Interviewer: The target is an LLM-partnered FMN reductase of the CE1759 family, from Corynebacterium: MRSLVIVTAGLSTPSTTRALADTLSTATSAHLHARGDEAQVTVIELRQLAAELALAMTDWLAPTPLLDAAKESLIAADGLIAVSPVFQGSYSGLFKMFFDTLDPHALDGLPTLIAATGGSHRHALVLDYALRPLLNYLHATVVPTGVYQAAEELAAAPEVANPALAARIDRASGELTDLMAARHMHSVL

The starting nanobody, numbered sequentially along its chain, is: QVQLQESGGGLVQPGGSLRLSCAASGFTLDLYRMNWVRQAPGEGREWVSSITMARNDTYYADSVKGRFTIARDNVKNTLYLLMDSLKSDDTAVYYCARDNLGEDEFDEGEASWGQGTQVTVSS

Here is the predicted structure of the unmutated complex.
Amino acid sequence: MRSLVIVTAGLSTPSTTRALADTLSTATSAHLHARGDEAQVTVIELRQLAAELALAMTDWLAPTPLLDAAKESLIAADGLIAVSPVFQGSYSGLFKMFFDTLDPHALDGLPTLIAATGGSHRHALVLDYALRPLLNYLHATVVPTGVYQAAEELAAAPEVANPALAARIDRASGELTDLMAARHMHSVL
Amino acid sequence: QVQLQESGGGLVQPGGSLRLSCAASGFTLDLYRMNWVRQAPGEGREWVSSITMARNDTYYADSVKGRFTIARDNVKNTLYLLMDSLKSDDTAVYYCARDNLGEDEFDEGEASWGQGTQVTVSS
């Protein structure tokens, strides 16, 4: 049993960011299952933490029980999938605020898959100039393949409708699973 | 309310040992970087030790390394400072402090503080 934590910063209902996160979670769970293991998935929707994230920045005496519960899941994680919409050419404000509340060593060595959603392909490099530097700064082990999904690719079944995106999702999820398997061997020893 | 309450200070002879406690309420202690900071009479605050979120990596000021040990008990939600081989220079009020946001180094201006406990080392 492996703990897989999903951090998603989508704001809408339904959320294209959450849909991508769910697709990545399902693909990662399938890769784990093929190795004879199982994923216990915890989804952290940052929109549900927005009030406590603001309190964490502005009122240090206020308790933040929902944020603390999310952090507790993250501490126990064997793998992380972090997904943000692109706002103003970068990750969302909620995405950054969540990571700002963590100790700089909180994610040391944590296998991590990064992904983003945006309106057009012009923002695909957001993974490399914003998300990857942030997670690398926090010492996460970010897999080489990130996943960007543009709105023009958000069909009801994106894996079938976009073979290149489906292949990239499979590659990224496989990379994450490989790192999660290696880390678990260290923990058992 | 987020609160930190130190205890366990007292008078001890040089070479002695002491364990300080910091009871945390309003938050789960191992979800934050926690620090011990001390202030001798008439002096500024001196960072003593930190313990990280999740991984329990520990860090110490050069003046206490090898003599002090920071630890936490997540069941009791309590931070500890185990002090061995105490010297007169260790005389200070010892504070427990929580980092409120991610910073590379402890920033006393962005921390939540306890009220402190006095440690006095004299013969």

Designer: Every structure and binding effect here is computed rather than measured.

Interviewer: What do T52→Y and M53→W in CDR2 do, with N100→E in CDR3?

Designer: Predicted affinity falls sharply. Originally, T52 touches target D103 and H105, M53 nestles among target K71, I75, L102, D103 and A106, and N100 rests against target W60. Bulkier side chains may not fit, but the variant cannot be placed reliably, and no substitution can be blamed alone.

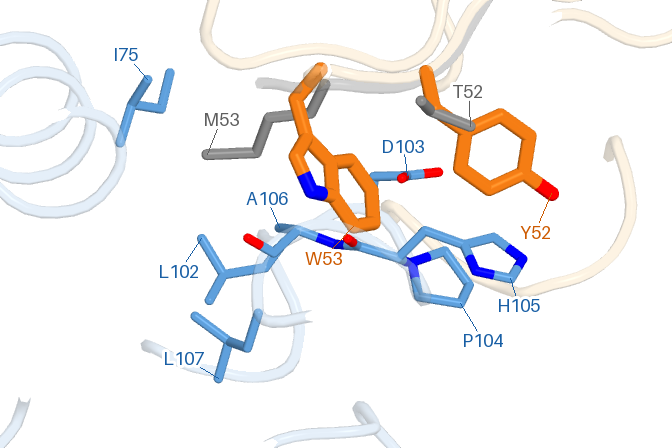
M53→W and T52→Y overlaid on the earlier pose, with old side chains gray, new ones orange, and target residues including I75, D103 and H105 blue. Here and below, any dashes link polar atoms that lie close in one sampled model; only those that persist from model to model count as bonds in the text.

Interviewer: And L31→K in CDR1, with A54→D and R55→L in CDR2?

Designer: This design is predicted to bind much more weakly, with no dependable pose. Binder L31 originally lies along a target helix, A54 grazes target A106, and R55 forms a salt bridge with target D108. Removing that positive charge while adding an acid next door may contribute.

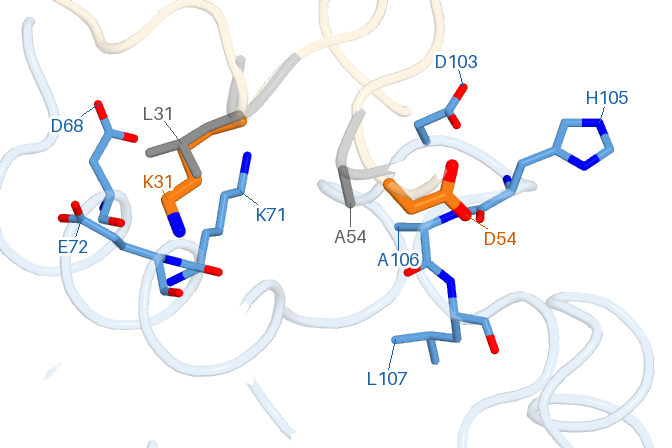
L31→K and A54→D overlaid on the earlier pose, near target K71, E72 and A106.

Interviewer: What about Y59→Q in CDR2, with G109→Q and S112→W in CDR3?

Designer: They are expected to hurt badly. Y59 only brushes target H105, as G109 and S112 do target W60. Such light contacts don't explain the result, and the variant's placement is uncertain.

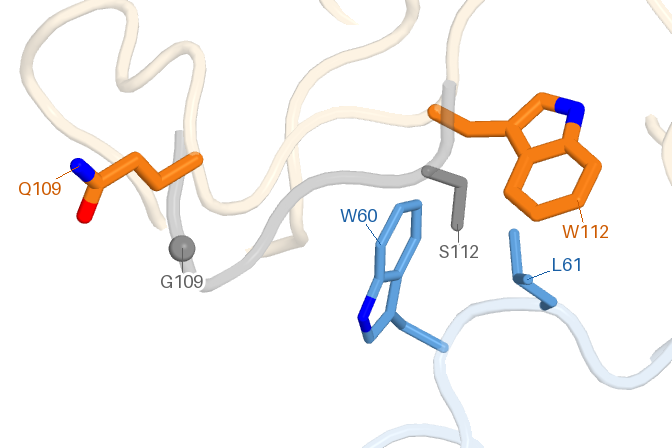
S112→W and G109→Q beside target W60 and L61.

Interviewer: How does L31→I fare with E103→S in CDR3?

Designer: Predicted affinity rises, making this the incumbent. I31 keeps leucine's contacts with target D68, K71 and E72, gives up I75, and adds a backbone hydrogen bond to K71. Binder position 103 stays peripheral, while binder R33 loses its salt bridge to target D103. Isoleucine may suit the helix better, though the substitutions aren't separated.

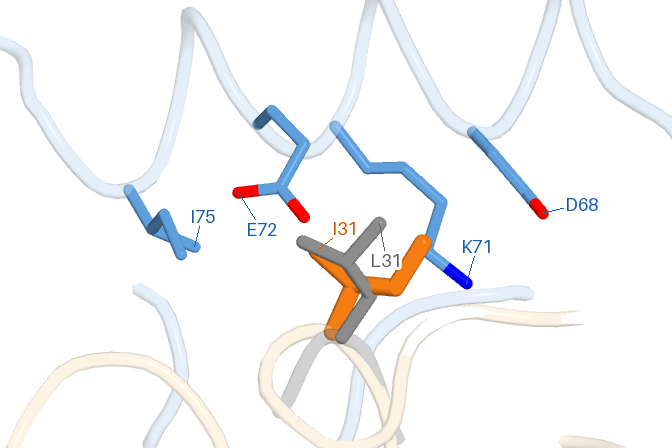
L31→I beside target D68, K71, E72 and I75.

Interviewer: And I31→V alone?

Designer: It is predicted to bind more tightly and is carried forward. Valine retains isoleucine's contacts. Binder T28 now meets target D68 and E72, with a backbone hydrogen bond to D68, although binder R55 leaves target D108. The smaller side chain probably lets CDR1 settle closer to the helix.

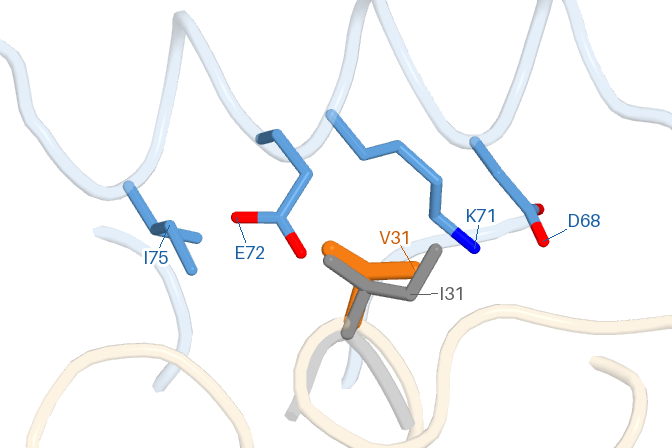
I31→V with target D68, K71 and E72.

Interviewer: What does N56→A in CDR2 do?

Designer: Predicted affinity is essentially unchanged, so the incumbent keeps N56. Binder R55 regains contact with target D108, but neither asparagine nor alanine steadily touches the target, which may explain the indifference.

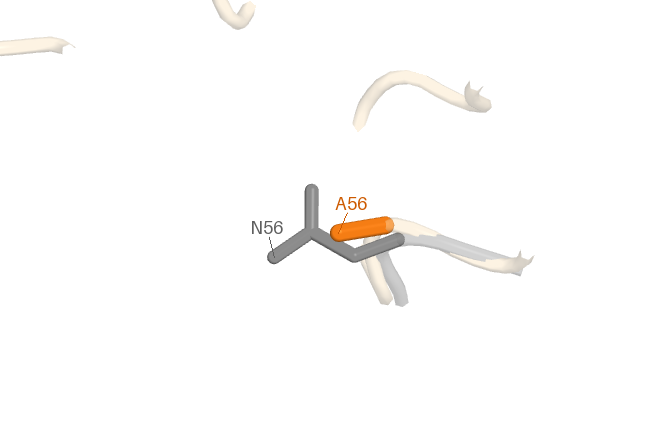
N56→A, with no target residue near enough to draw.

Interviewer: How about G26→I, R55→D and A111→L, across the three CDRs?

Designer: Predicted affinity falls steeply, and no trustworthy pose emerges. In the incumbent, G26 skims target P63, A111 skims target W60, and R55 lies near the similarly charged target R183. Aspartate could relieve that repulsion but introduce another with target D108; its share of the loss is unknown.

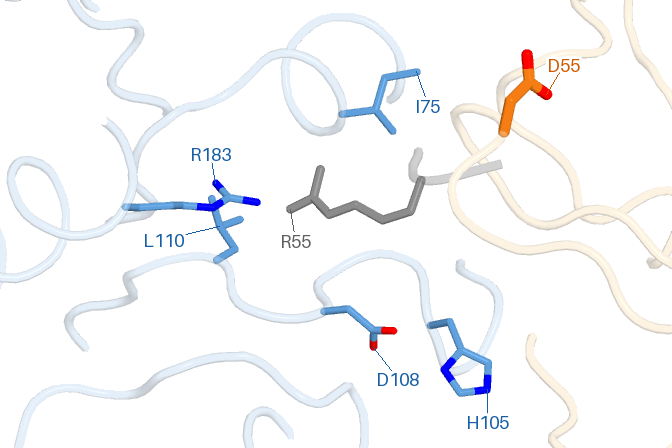
R55→D overlaid on the earlier pose, near target D108 and R183.

Interviewer: And N100→Y by itself?

Designer: That is expected to hurt greatly. Asparagine sits against target W60, whereas the tyrosine variant has no reliable placement. Aromatic rings often pair well with tryptophan, so I infer that this spot lacks room.

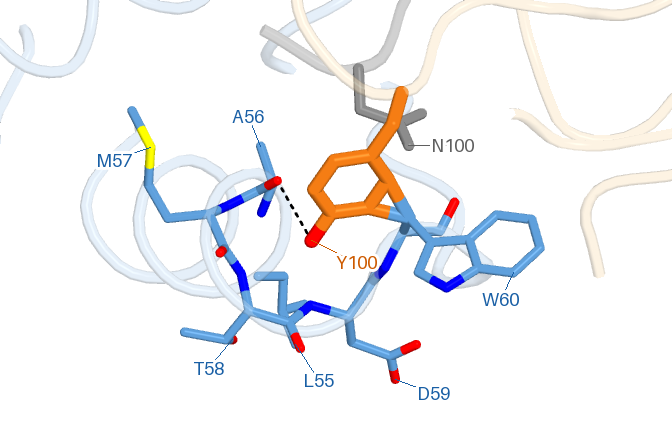
N100→Y near target M57, D59 and W60.

Interviewer: What happens with D30→R in CDR1?

Designer: Predicted affinity rises, and R30 joins the incumbent. Aspartate sits close to target E72, another negative charge. Arginine removes that pairing and leans on target I75, while binder R55 again touches target D108. Both charge relief and added packing plausibly contribute.

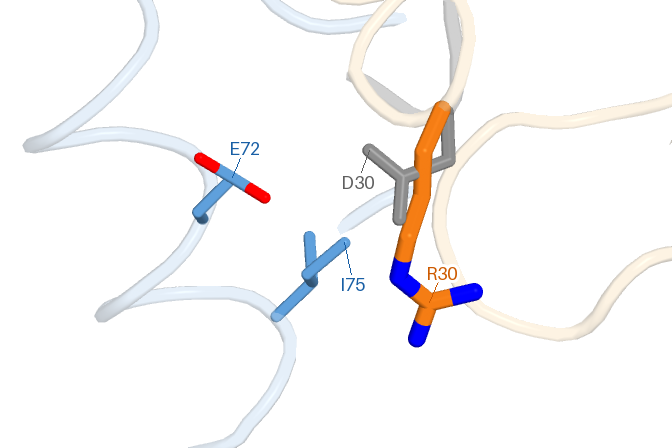
D30→R beside target E72 and I75.

Interviewer: And M53→T and A54→R, with E110→L in CDR3?

Designer: The design is predicted to bind more tightly and becomes the incumbent. T53 covers less of the target than methionine, but keeps I75 and the backbone hydrogen bond to D103, adding a side-chain bond to that aspartate. Where A54 simply touches target I75 and A106, R54 hydrogen-bonds to the backbones of target I75, A77 and D108 and lies against target A106, L107 and L110. The binder's own L110 contacts target W60, as glutamate does. The new hydrogen bonds may outweigh the lost one between binder V31 and target K71, but no substitution earns sole credit.

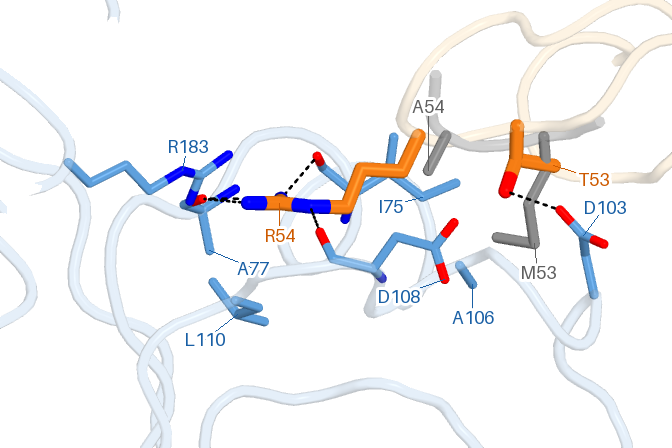
A54→R and M53→T among target I75, A77, D103 and D108.

Interviewer: What about T53→N?

Designer: Predicted affinity falls, so T53 stays. Asparagine still touches target I75 and D103 and also reaches A106, but loses the side-chain hydrogen bond to D103. That suggests a well-placed hydroxyl matters more here than extra contact.

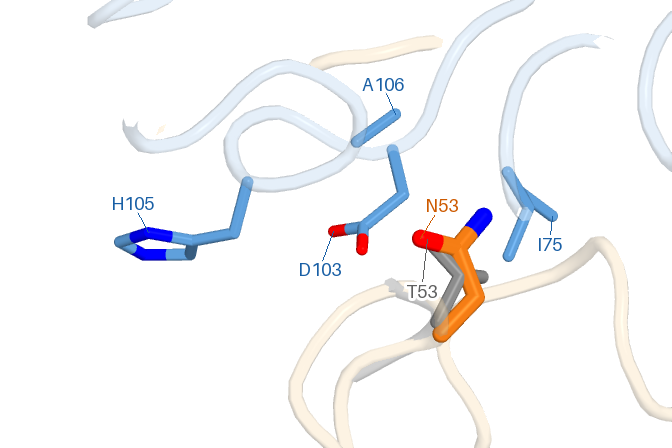
T53→N near target I75, D103 and A106.

Interviewer: And R30→H?

Designer: Predicted affinity holds about level, and R30 remains. In this incumbent, arginine rests against target E72; histidine hydrogen-bonds to it instead. Avoiding a negative charge may matter more than having arginine specifically.

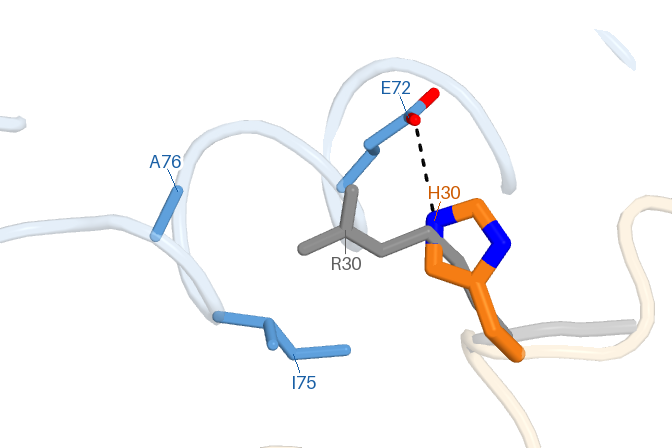
R30→H beside target E72, I75 and A76.

Interviewer: How do L29→V and V31→T in CDR1 fare?

Designer: Together they are expected to hurt, and neither is kept. Position 29 makes no lasting target contact either way. T31 gains a backbone hydrogen bond to target K71, but both it and binder T28 stop packing against target D68. Threonine's polarity may suit the helix less, or V29 may reshape the loop.

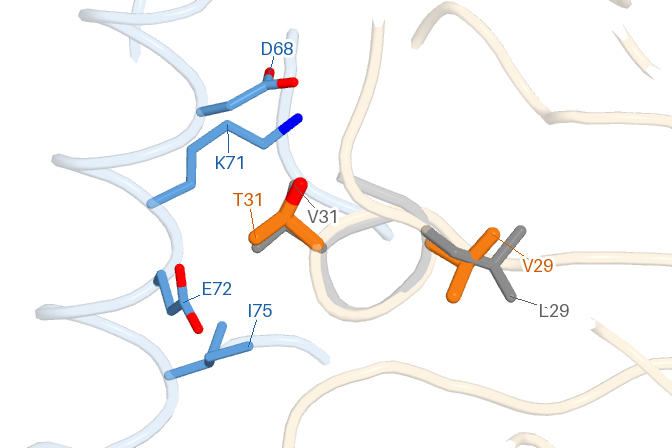
V31→T and L29→V with target D68, K71 and E72.

Interviewer: What of T53→K with S103→I?

Designer: This design is predicted to bind far more weakly than the incumbent. Lysine loses threonine's side-chain bond to target D103 and brings positive charge near target R183. Neighbouring R54 also loses its bonds to the backbones of target I75 and A77. Binder position 103 only grazes target P104 either way, so lysine seems the likelier cause, though it isn't isolated.

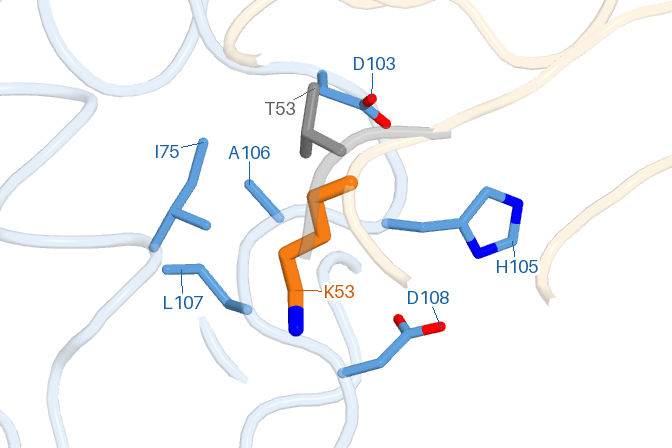
T53→K among target I75, D103, H105 and A106.

Interviewer: And R54→H, L110→V and S112→K?

Designer: Predicted affinity falls a long way. Of arginine's network, histidine retains only contact with target A106. V110 still meets target W60, and K112 hardly reaches target W60 and L61. Binder R98 also loses its hydrogen bond to the W60 backbone, and binder R55 leaves target D108. Histidine's shorter reach is a plausible cause, but the CDR3 substitutions may contribute.

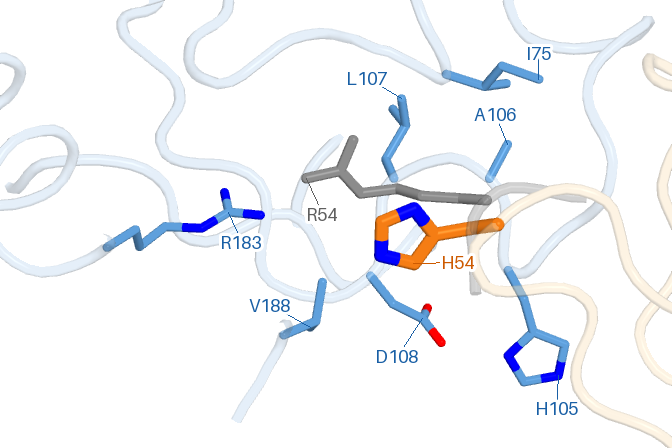
R54→H near target I75, A106, L107 and D108.

Interviewer: Which design ranks highest overall?

Designer: The one carrying D30→R, L31→V, M53→T, A54→R, E103→S and E110→L, predicted to bind far more tightly than the start: QVQLQESGGGLVQPGGSLRLSCAASGFTLRVYRMNWVRQAPGEGREWVSSITTRRNDTYYADSVKGRFTIARDNVKNTLYLLMDSLKSDDTAVYYCARDNLGSDEFDEGLASWGQGTQVTVSS

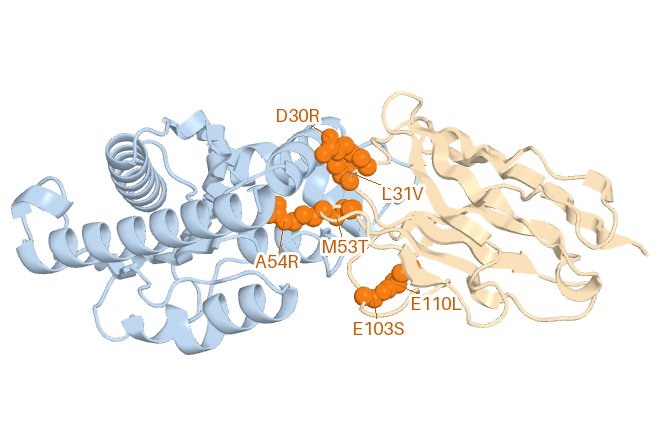
The final complex, with the target pale blue, the binder pale orange, and side chains differing from the start as orange spheres.

Interviewer: What does this target want from a binder?

Designer: Along the target helix bearing D68, K71 and E72, the predictions favor compact, nonpolar valine at binder position 31, and arginine or histidine over aspartate at 30. In CDR2, they favor threonine at 53, bonding to target D103, together with a long arginine at 54 that reaches the target backbone.

Around target W60 and L61, the modelled interface uses binder V2, R98, N100 and L110. Binder L101, G102 and D104 also engage the target, though no substitution probes them.

The predictions argue against tyrosine at binder position 100 and asparagine at 53. Less certainly, because they come with other substitutions, they disfavor tryptophan or lysine at 53, aspartate or histidine at 54, and replacing R55.